# A minibinder against Bm3R1, substitution by substitution

The target is the HTH-type transcriptional repressor Bm3R1 from Bacillota.

Target sequence: MGKREDILTATLELITEEGLQSVTFAKIFKRANVGSGTLYNYFQNKEELVNALYKEIIRHMSDFCIQNYDPAAPLYERFKFFLKKIADFSIAYPKEHWLVDNFSHSPYISEELRNIEDPTMKEFFAVILEGQKQGLIREMDIMLCCSIAGGIVTSVIKGYLNGKYLLTEVEIQQTIEACWKAVKV

Starting binder sequence: GERYSAEDGDIYYFVRKVGDDYEINVDDPDNWWDQKWIYAKVKKIDENTAEATFEYQGETKTIIVERENQ

Modelled complex:
Amino acid sequence: MGKREDILTATLELITEEGLQSVTFAKIFKRANVGSGTLYNYFQNKEELVNALYKEIIRHMSDFCIQNYDPAAPLYERFKFFLKKIADFSIAYPKEHWLVDNFSHSPYISEELRNIEDPTMKEFFAVILEGQKQGLIREMDIMLCCSIAGGIVTSVIKGYLNGKYLLTEVEIQQTIEACWKAVKV
Amino acid sequence: GERYSAEDGDIYYFVRKVGDDYEINVDDPDNWWDQKWIYAKVKKIDENTAEATFEYQGETKTIIVERENQ
């Protein structure tokens, strides 16, 4: 694992432990076990570092969610696939999910990064649009549809990660069904 | 290249040479949104220490910094 990745990992750990405002380069290079000069060779300030971390997490989540996607599957199966992947990612990588959820609207994330084209998100938008054209999904803003369905999943996972209830495959499927009921005609 | 640092409480200072000039980066937890490279005048005291003078938050600041090993 390279020094850049060690710095990013340490930064994610510190942000989730202490919050962004409490995290300093001194804490980061100590946690990452790298020299201060090495840190400045990769990142000129905390803003650049946080944006790089956010970009890496978005790429990781995108790659995870598209893995084994079958675009020829029936519409409902494709809808369920993406929501299941979001749930699985959030359970497997809770710190990465937390950062995306808390920083996606932060002024510290550049406009370019917030608007970056994500191939996986494009595929989910296409599923929503197809469902709308078929009269199966309500005619509303596609981003709003995605926010409603994704919001249900992330809220349910948050409760599970906070220990409020168990979440078996049965409850995950019930959650995905609730997402469908929220956006269907 | 030529580098120095200092720590004062939670604030970390890092100085580097860029061409004929020096720049300082101030990692201040109470001002993290404005972390950037700032021009610094560096006056060498001895082989391992220097005095760095720079403008920070509207004030002229002078600190003692220690030479970094590479």

All structures and binding effects here are computed rather than measured, and could be mistaken.

## The binder's loops and strands

Pro29→Tyr/Trp32→Ile alters two binder loop residues: Pro29 rests on target Thr24, and Trp32 on target Leu20, Gln21, Lys46 and Tyr108. Swapped into the starting design, our initial template, the pair is predicted to impair binding. No reliable pose emerges; perhaps branched isoleucine cannot cover tryptophan's patch, or tyrosine crowds the loop.

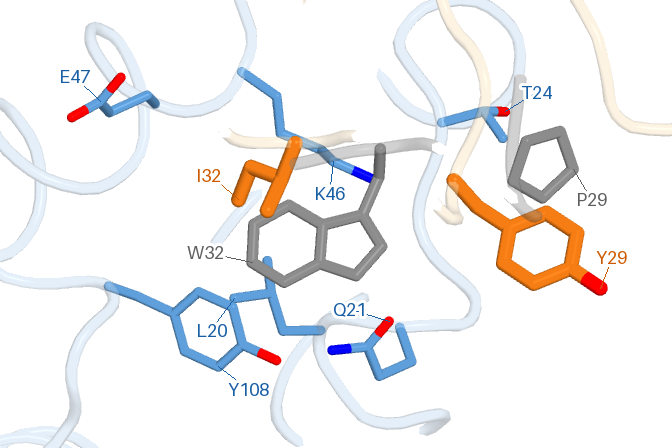
Trp32→Ile/Pro29→Tyr near target Leu20, Gln21, Thr24, Lys46 and Tyr108, with old side chains gray, new ones orange and target residues blue. Only one of the repeated predictions is pictured each time, with dashes for its possible hydrogen bonds; some don't hold up in repeat predictions, and the text doesn't count them.

The Asp10→Glu/Phe14→Leu variant is built from the same template, where loop residue Asp10 grazes target Thr24 and second-strand Phe14 lies against target Ser36, Gly37 and Tyr40. It is the weaker predicted binder, with uncertain placement. Glycine leaves an exposed surface that a flat ring may cover better than leucine.

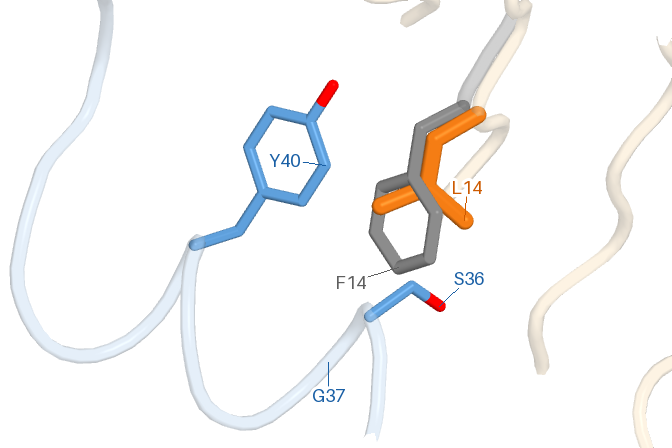
Phe14→Leu beside target Ser36, Gly37 and Tyr40.

Glu7→Tyr/Gln35→Arg replaces a first-strand residue salt-bridged to target Lys30 and a loop residue that hydrogen-bonds to target Asn45 and the Lys46 backbone. All told, the variant is expected to bind more weakly. Its pose is unresolved, but both substitutions make the binder more positive near target lysines, which may be unfavorable.

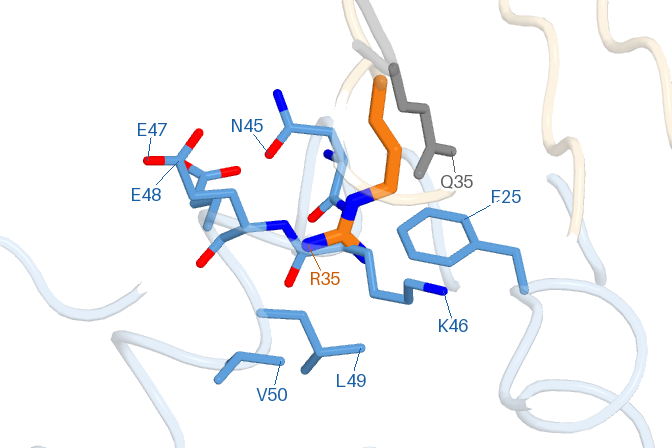
Gln35→Arg, overlaid on the earlier pose, near target Asn45, Lys46 and Glu47.

Arg3→Ile/Glu7→Asp changes the same salt-bridging glutamate and its strand neighbor Arg3, which brushes target Gly37 and Asn41. The prediction puts this variant on par with the template, which stays. Ile3 skims target Ser36 and the shorter Asp7 makes no lasting contact, suggesting the salt bridge is dispensable.

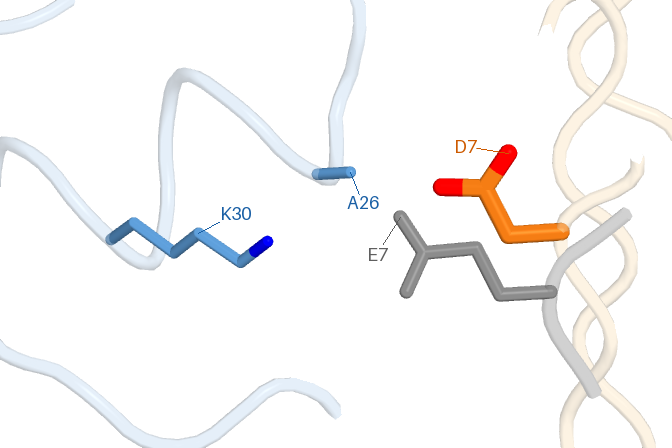
Glu7→Asp near target Ala26 and Lys30.

## The sheet facing target Phe25 and Tyr40

Phe14→Ala/Asp27→Ser trims the ring over target Gly37 and a third-strand aspartate that packs against target Thr24 and Phe25, hydrogen-bonding to the latter's backbone. Applied to the template, it disfavors predicted binding and leaves no dependable pose. Either lost ring surface or the lost carboxylate could be responsible.

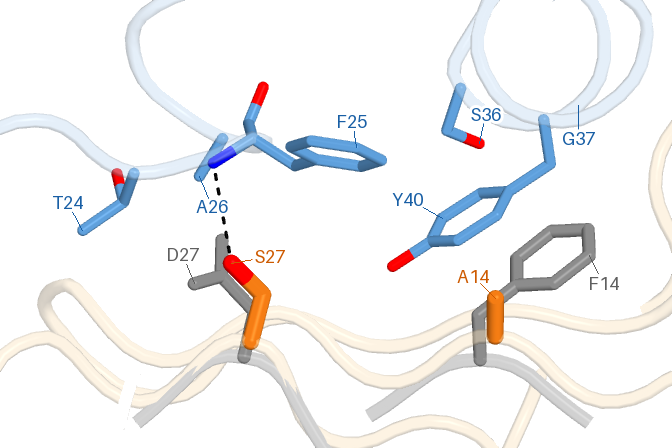
Asp27→Ser/Phe14→Ala with target Thr24, Phe25, Gly37 and Tyr40.

Phe14→Ala/Asp27→Phe again removes the ring beside target Tyr40 and the hydrogen bond to target Phe25. Modelled binding is reduced, and the docking is uncertain. A ring at binder position 27 apparently does not compensate, and it cannot accept a backbone NH hydrogen bond.

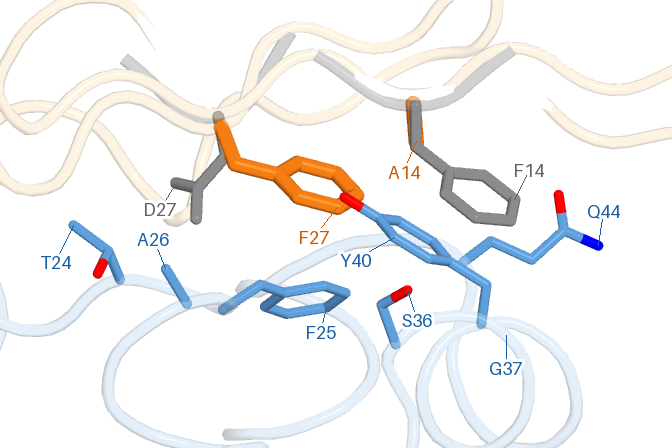
Asp27→Phe/Phe14→Ala, overlaid on the earlier pose, near target Phe25, Gly37 and Tyr40.

Glu7→Asp/Phe14→Leu changes the binder's partners for target Lys30 and Tyr40. Swapped into the template, it impairs predicted binding, with no trustworthy pose. Asp7 was tolerated earlier, while both Leu14 variants lose ground, so leucine is the likelier cause.

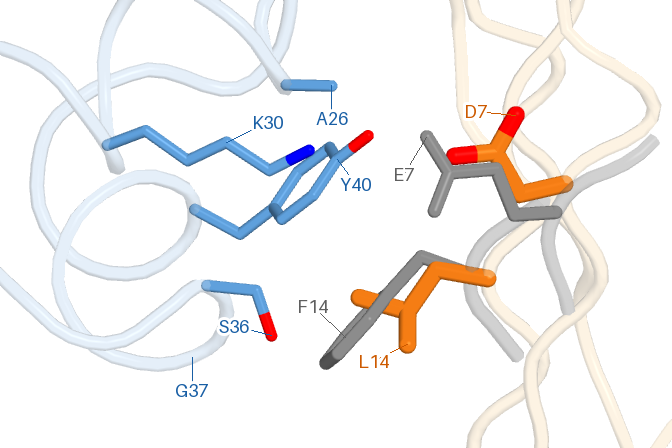
Phe14→Leu/Glu7→Asp with target Lys30, Ser36, Gly37 and Tyr40.

The Arg3→Tyr/Phe14→Tyr variant changes both binder residues touching target Gly37. It is predicted to be neither stronger nor weaker, and is not kept. Tyr3 finds no stable partner, while Tyr14 packs against target Ser36 and Tyr40. Binder Tyr12 loses target Ser36, and binder Trp37 stops packing against target Gln44. Retaining an aromatic ring at 14 may be what preserves the fit.

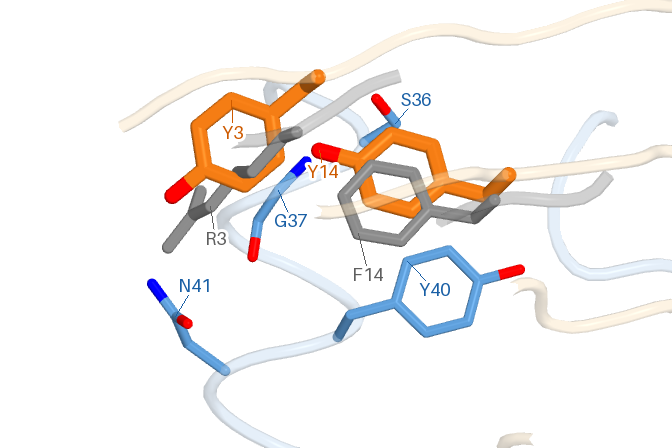
Phe14→Tyr/Arg3→Tyr with target Ser36, Gly37, Tyr40 and Asn41.

Tyr12→Arg/Asp27→Asn changes the partner of the target Phe25 backbone and a second-strand ring that covers target Ala26, Phe29 and Ser36, hydrogen-bonding to the serine. All told, computed binding is weaker, and the pose is doubtful. Arginine may suit that largely nonpolar patch poorly, while asparagine keeps aspartate's shape but loses its charge.

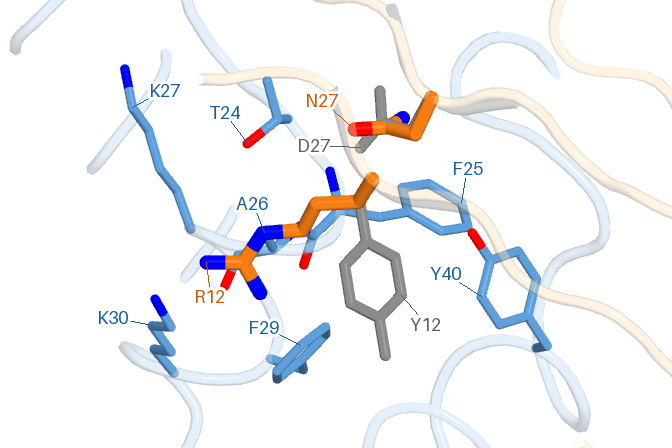
Asp27→Asn/Tyr12→Arg, overlaid on the earlier pose, near target Phe25, Ala26, Phe29 and Lys30.

Asp27→Tyr/Gln35→His replaces the binder residues that hydrogen-bond to the backbone of target Phe25 and Lys46. The model suggests a looser binder and cannot place it securely. Rings may fit these polar sites badly, though their effects cannot be separated.

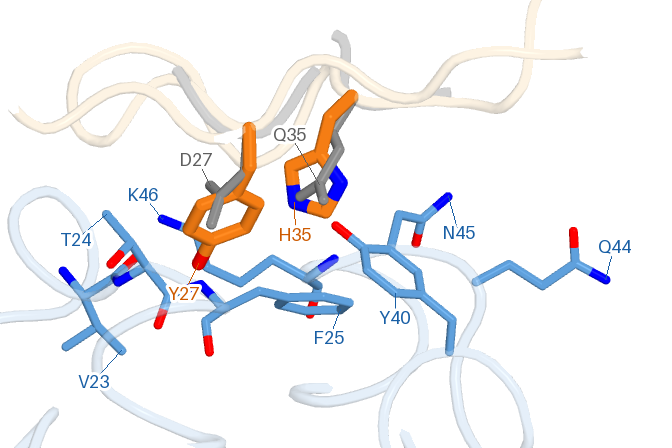
Asp27→Tyr/Gln35→His, overlaid on the earlier pose, near target Phe25, Asn45 and Lys46.

## The loop near target Tyr108 and the adjoining strands

Pro29→Ser/Trp32→Met revisits the loop residues touching target Thr24 and the patch around target Leu20 and Tyr108. Applied to the template, it is predicted to be binding-neutral and is not adopted. Flexible methionine might partly replace tryptophan, but without a credible pose, contacts cannot explain the tie.

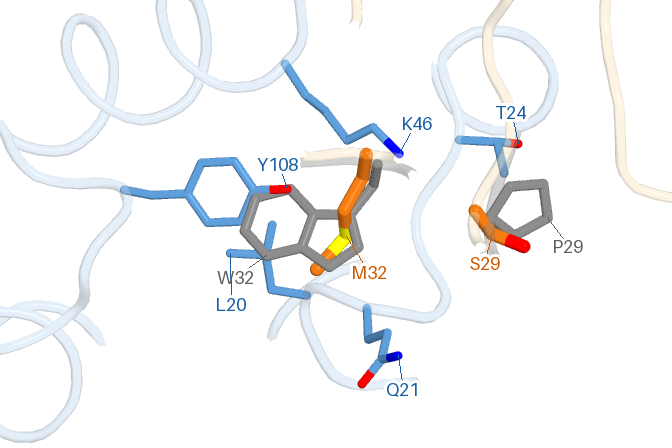
Trp32→Met/Pro29→Ser with target Leu20, Gln21, Thr24, Lys46 and Tyr108.

Arg3→Lys/Asp27→Ser changes a marginal contact with target Gly37 and Asn41 and the hydrogen bond to target Phe25. Binding is tentatively predicted to fall, with no settled pose. Since binder position 3 has tolerated larger changes, suspicion rests on losing Asp27.

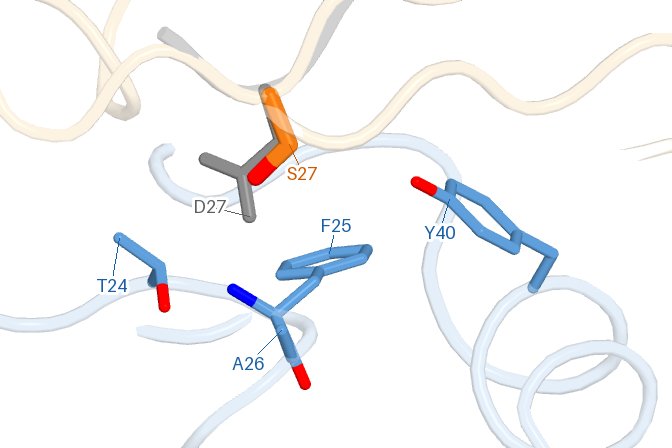
Asp27→Ser, overlaid on the earlier pose, near target Thr24, Phe25 and Ala26.

Tyr12→Phe/Trp33→Phe removes the hydroxyl bonded to target Ser36 and shrinks a loop residue with no consistent target contact. Swapped in, the pair boosts predicted binding and becomes the template. Phe12 still covers target Ala26, Phe29 and Ser36, and Phe33 now meets target Pro107 and Tyr108. Binder Trp32 gains target Val50, while binder Pro29 leaves target Thr24. The smaller ring at 33 may let the loop settle, though neither substitution is tested alone.

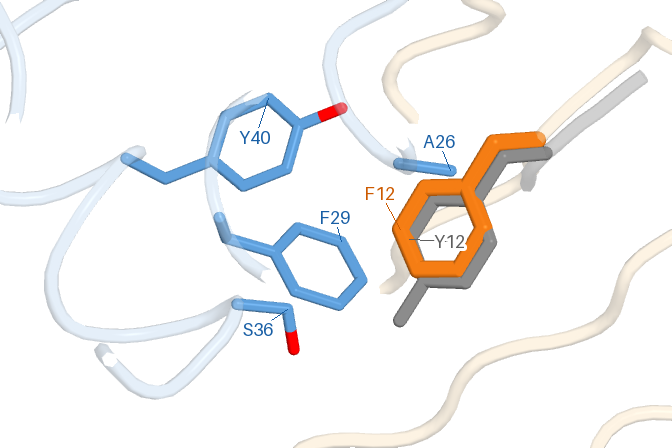
Tyr12→Phe with target Ala26, Phe29, Ser36 and Tyr40.

The Phe14→Tyr/Trp32→Tyr variant is built from this template, where Phe14 covers target Ser36, Gly37 and Tyr40, and Trp32 touches target Leu20, Lys46, Glu47, Val50 and Tyr108. It is the stronger predicted binder, and both substitutions carry forward. Tyr14 keeps target Ser36 and Tyr40, and binder Pro29 reaches target Gln21. Tyr32 packs against target Lys46, Glu47 and Tyr108 and hydrogen-bonds to the Tyr108 backbone. That bond plausibly helps, since the earlier Tyr14 variant only tied.

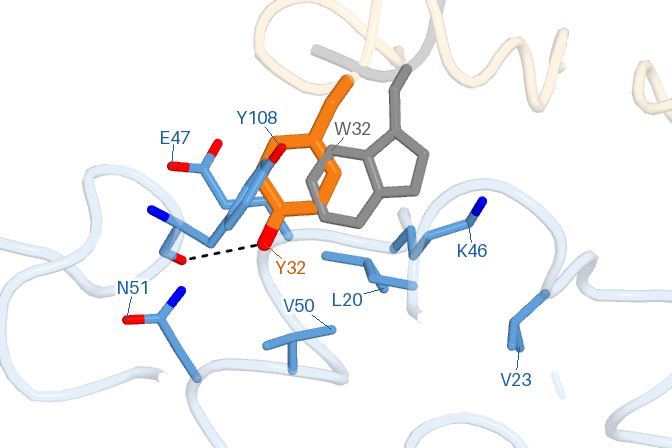
Trp32→Tyr with target Leu20, Lys46, Glu47, Val50 and Tyr108.

## The third strand and the loop beyond it

Glu23→Leu/Asp27→Glu changes a third-strand residue with no regular target partner and the aspartate that now salt-bridges target Lys46 as well as bonding to the Phe25 backbone. All told, the variant is predicted to bind far more weakly, with no convincing pose. Glutamate keeps the charge, but its extra length may misplace the carboxylate; Leu23 could also contribute.

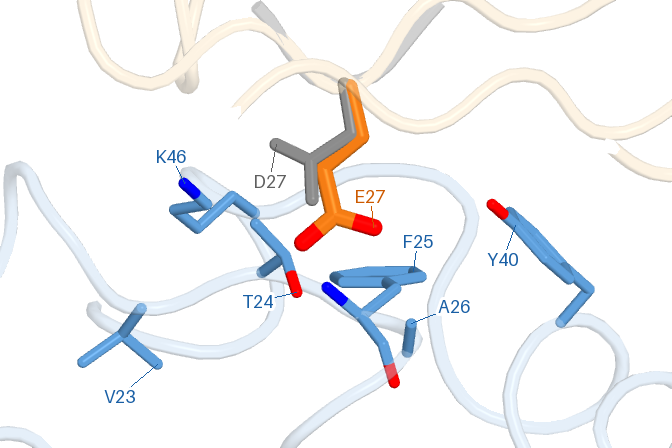
Asp27→Glu, overlaid on the earlier pose, near target Phe25, Ala26 and Lys46.

Arg3→His/Asn25→Leu alters a faint contact with target Gly37 and a third-strand asparagine that lies against target Tyr40 and hydrogen-bonds to the target Gln44 backbone. The prediction is a much looser binder of uncertain orientation. Leucine is similar in size but cannot make that bond, making it the likelier cause.

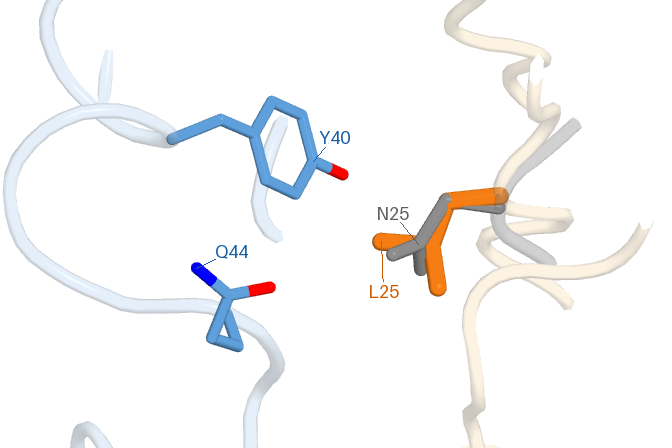
Asn25→Leu beside target Tyr40 and Gln44.

Glu7→Lys/Phe33→Trp changes a residue now only skirting target Ala26 and Lys30, and the ring on target Pro107 and Tyr108. Applied to the template, it strongly disfavors predicted binding and yields no firm pose. Lys7 may repel target Lys30, or tryptophan may be too bulky for the loop's present fit.

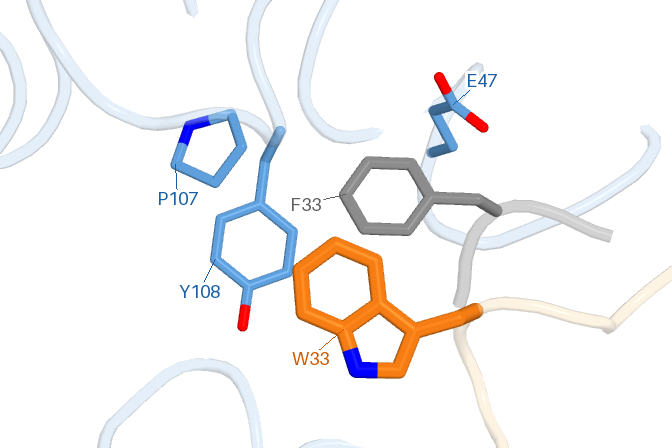
Phe33→Trp with target Glu47, Pro107 and Tyr108.

Asp28→His/Pro29→Thr replaces loop residue Asp28, which has no persistent target contact, and Pro29, which rests on target Gln21. Predicted binding improves greatly, making this the template. His28 hydrogen-bonds through its backbone to target Lys46, and Thr29 packs against target Ser22. Binder Phe12 picks up target Ser36 and Tyr40, and binder Tyr14 regains target Gly37. The gain may reflect a reshaped loop that seats the whole sheet better, with neither substitution isolated.

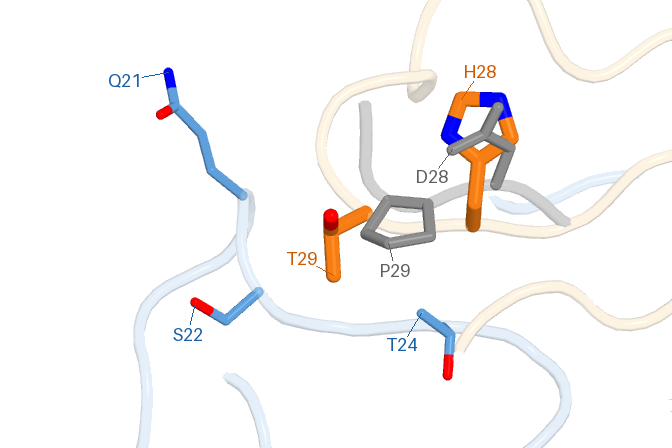
Pro29→Thr/Asp28→His, with the old binder overlaid on the new pose, near target Gln21, Ser22 and Thr24.

## The whole interface

The best design carries Tyr12→Phe/Phe14→Tyr/Asp28→His/Pro29→Thr/Trp32→Tyr/Trp33→Phe. It is predicted to bind far better than the start, with a confidently modelled interface.

Final binder sequence: GERYSAEDGDIFYYVRKVGDDYEINVDHTDNYFDQKWIYAKVKKIDENTAEATFEYQGETKTIIVERENQ

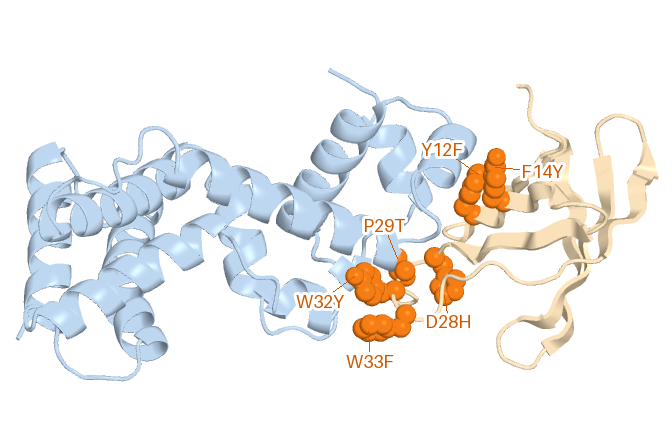
The final complex, with the target pale blue, the binder pale orange and side chains that differ from the start as orange spheres.

The predictions favor aromatic rings at binder positions 12 and 14, covering target Ala26, Phe29, Ser36, Gly37 and Tyr40. In the loop, they favor Tyr32, which packs around target Leu20, Val50 and Tyr108 and hydrogen-bonds to target Asn51 and the Tyr108 backbone, with Phe33 against target Pro107 and Tyr108. His28 and Thr29 are favored as a pair.

Between these patches, the predictions favor precisely sized polar groups. Binder Asp27 engages the backbone of target Phe25 and Ala26 and the charge of target Lys46. Binder Asn25 and Gln35 bond to the backbone of target Gln44 and Lys46, respectively, while binder Trp37, never varied, packs against target Tyr40 and Gln44.

Binder position 3 and the Glu7 salt bridge appear less important. With the caution that every substitution came paired with another, the predictions argue against leucine or alanine at binder position 14, any tested replacement of Asp27 or Gln35, leucine at 25, and positive charge at 7 or 12, near target Lys30.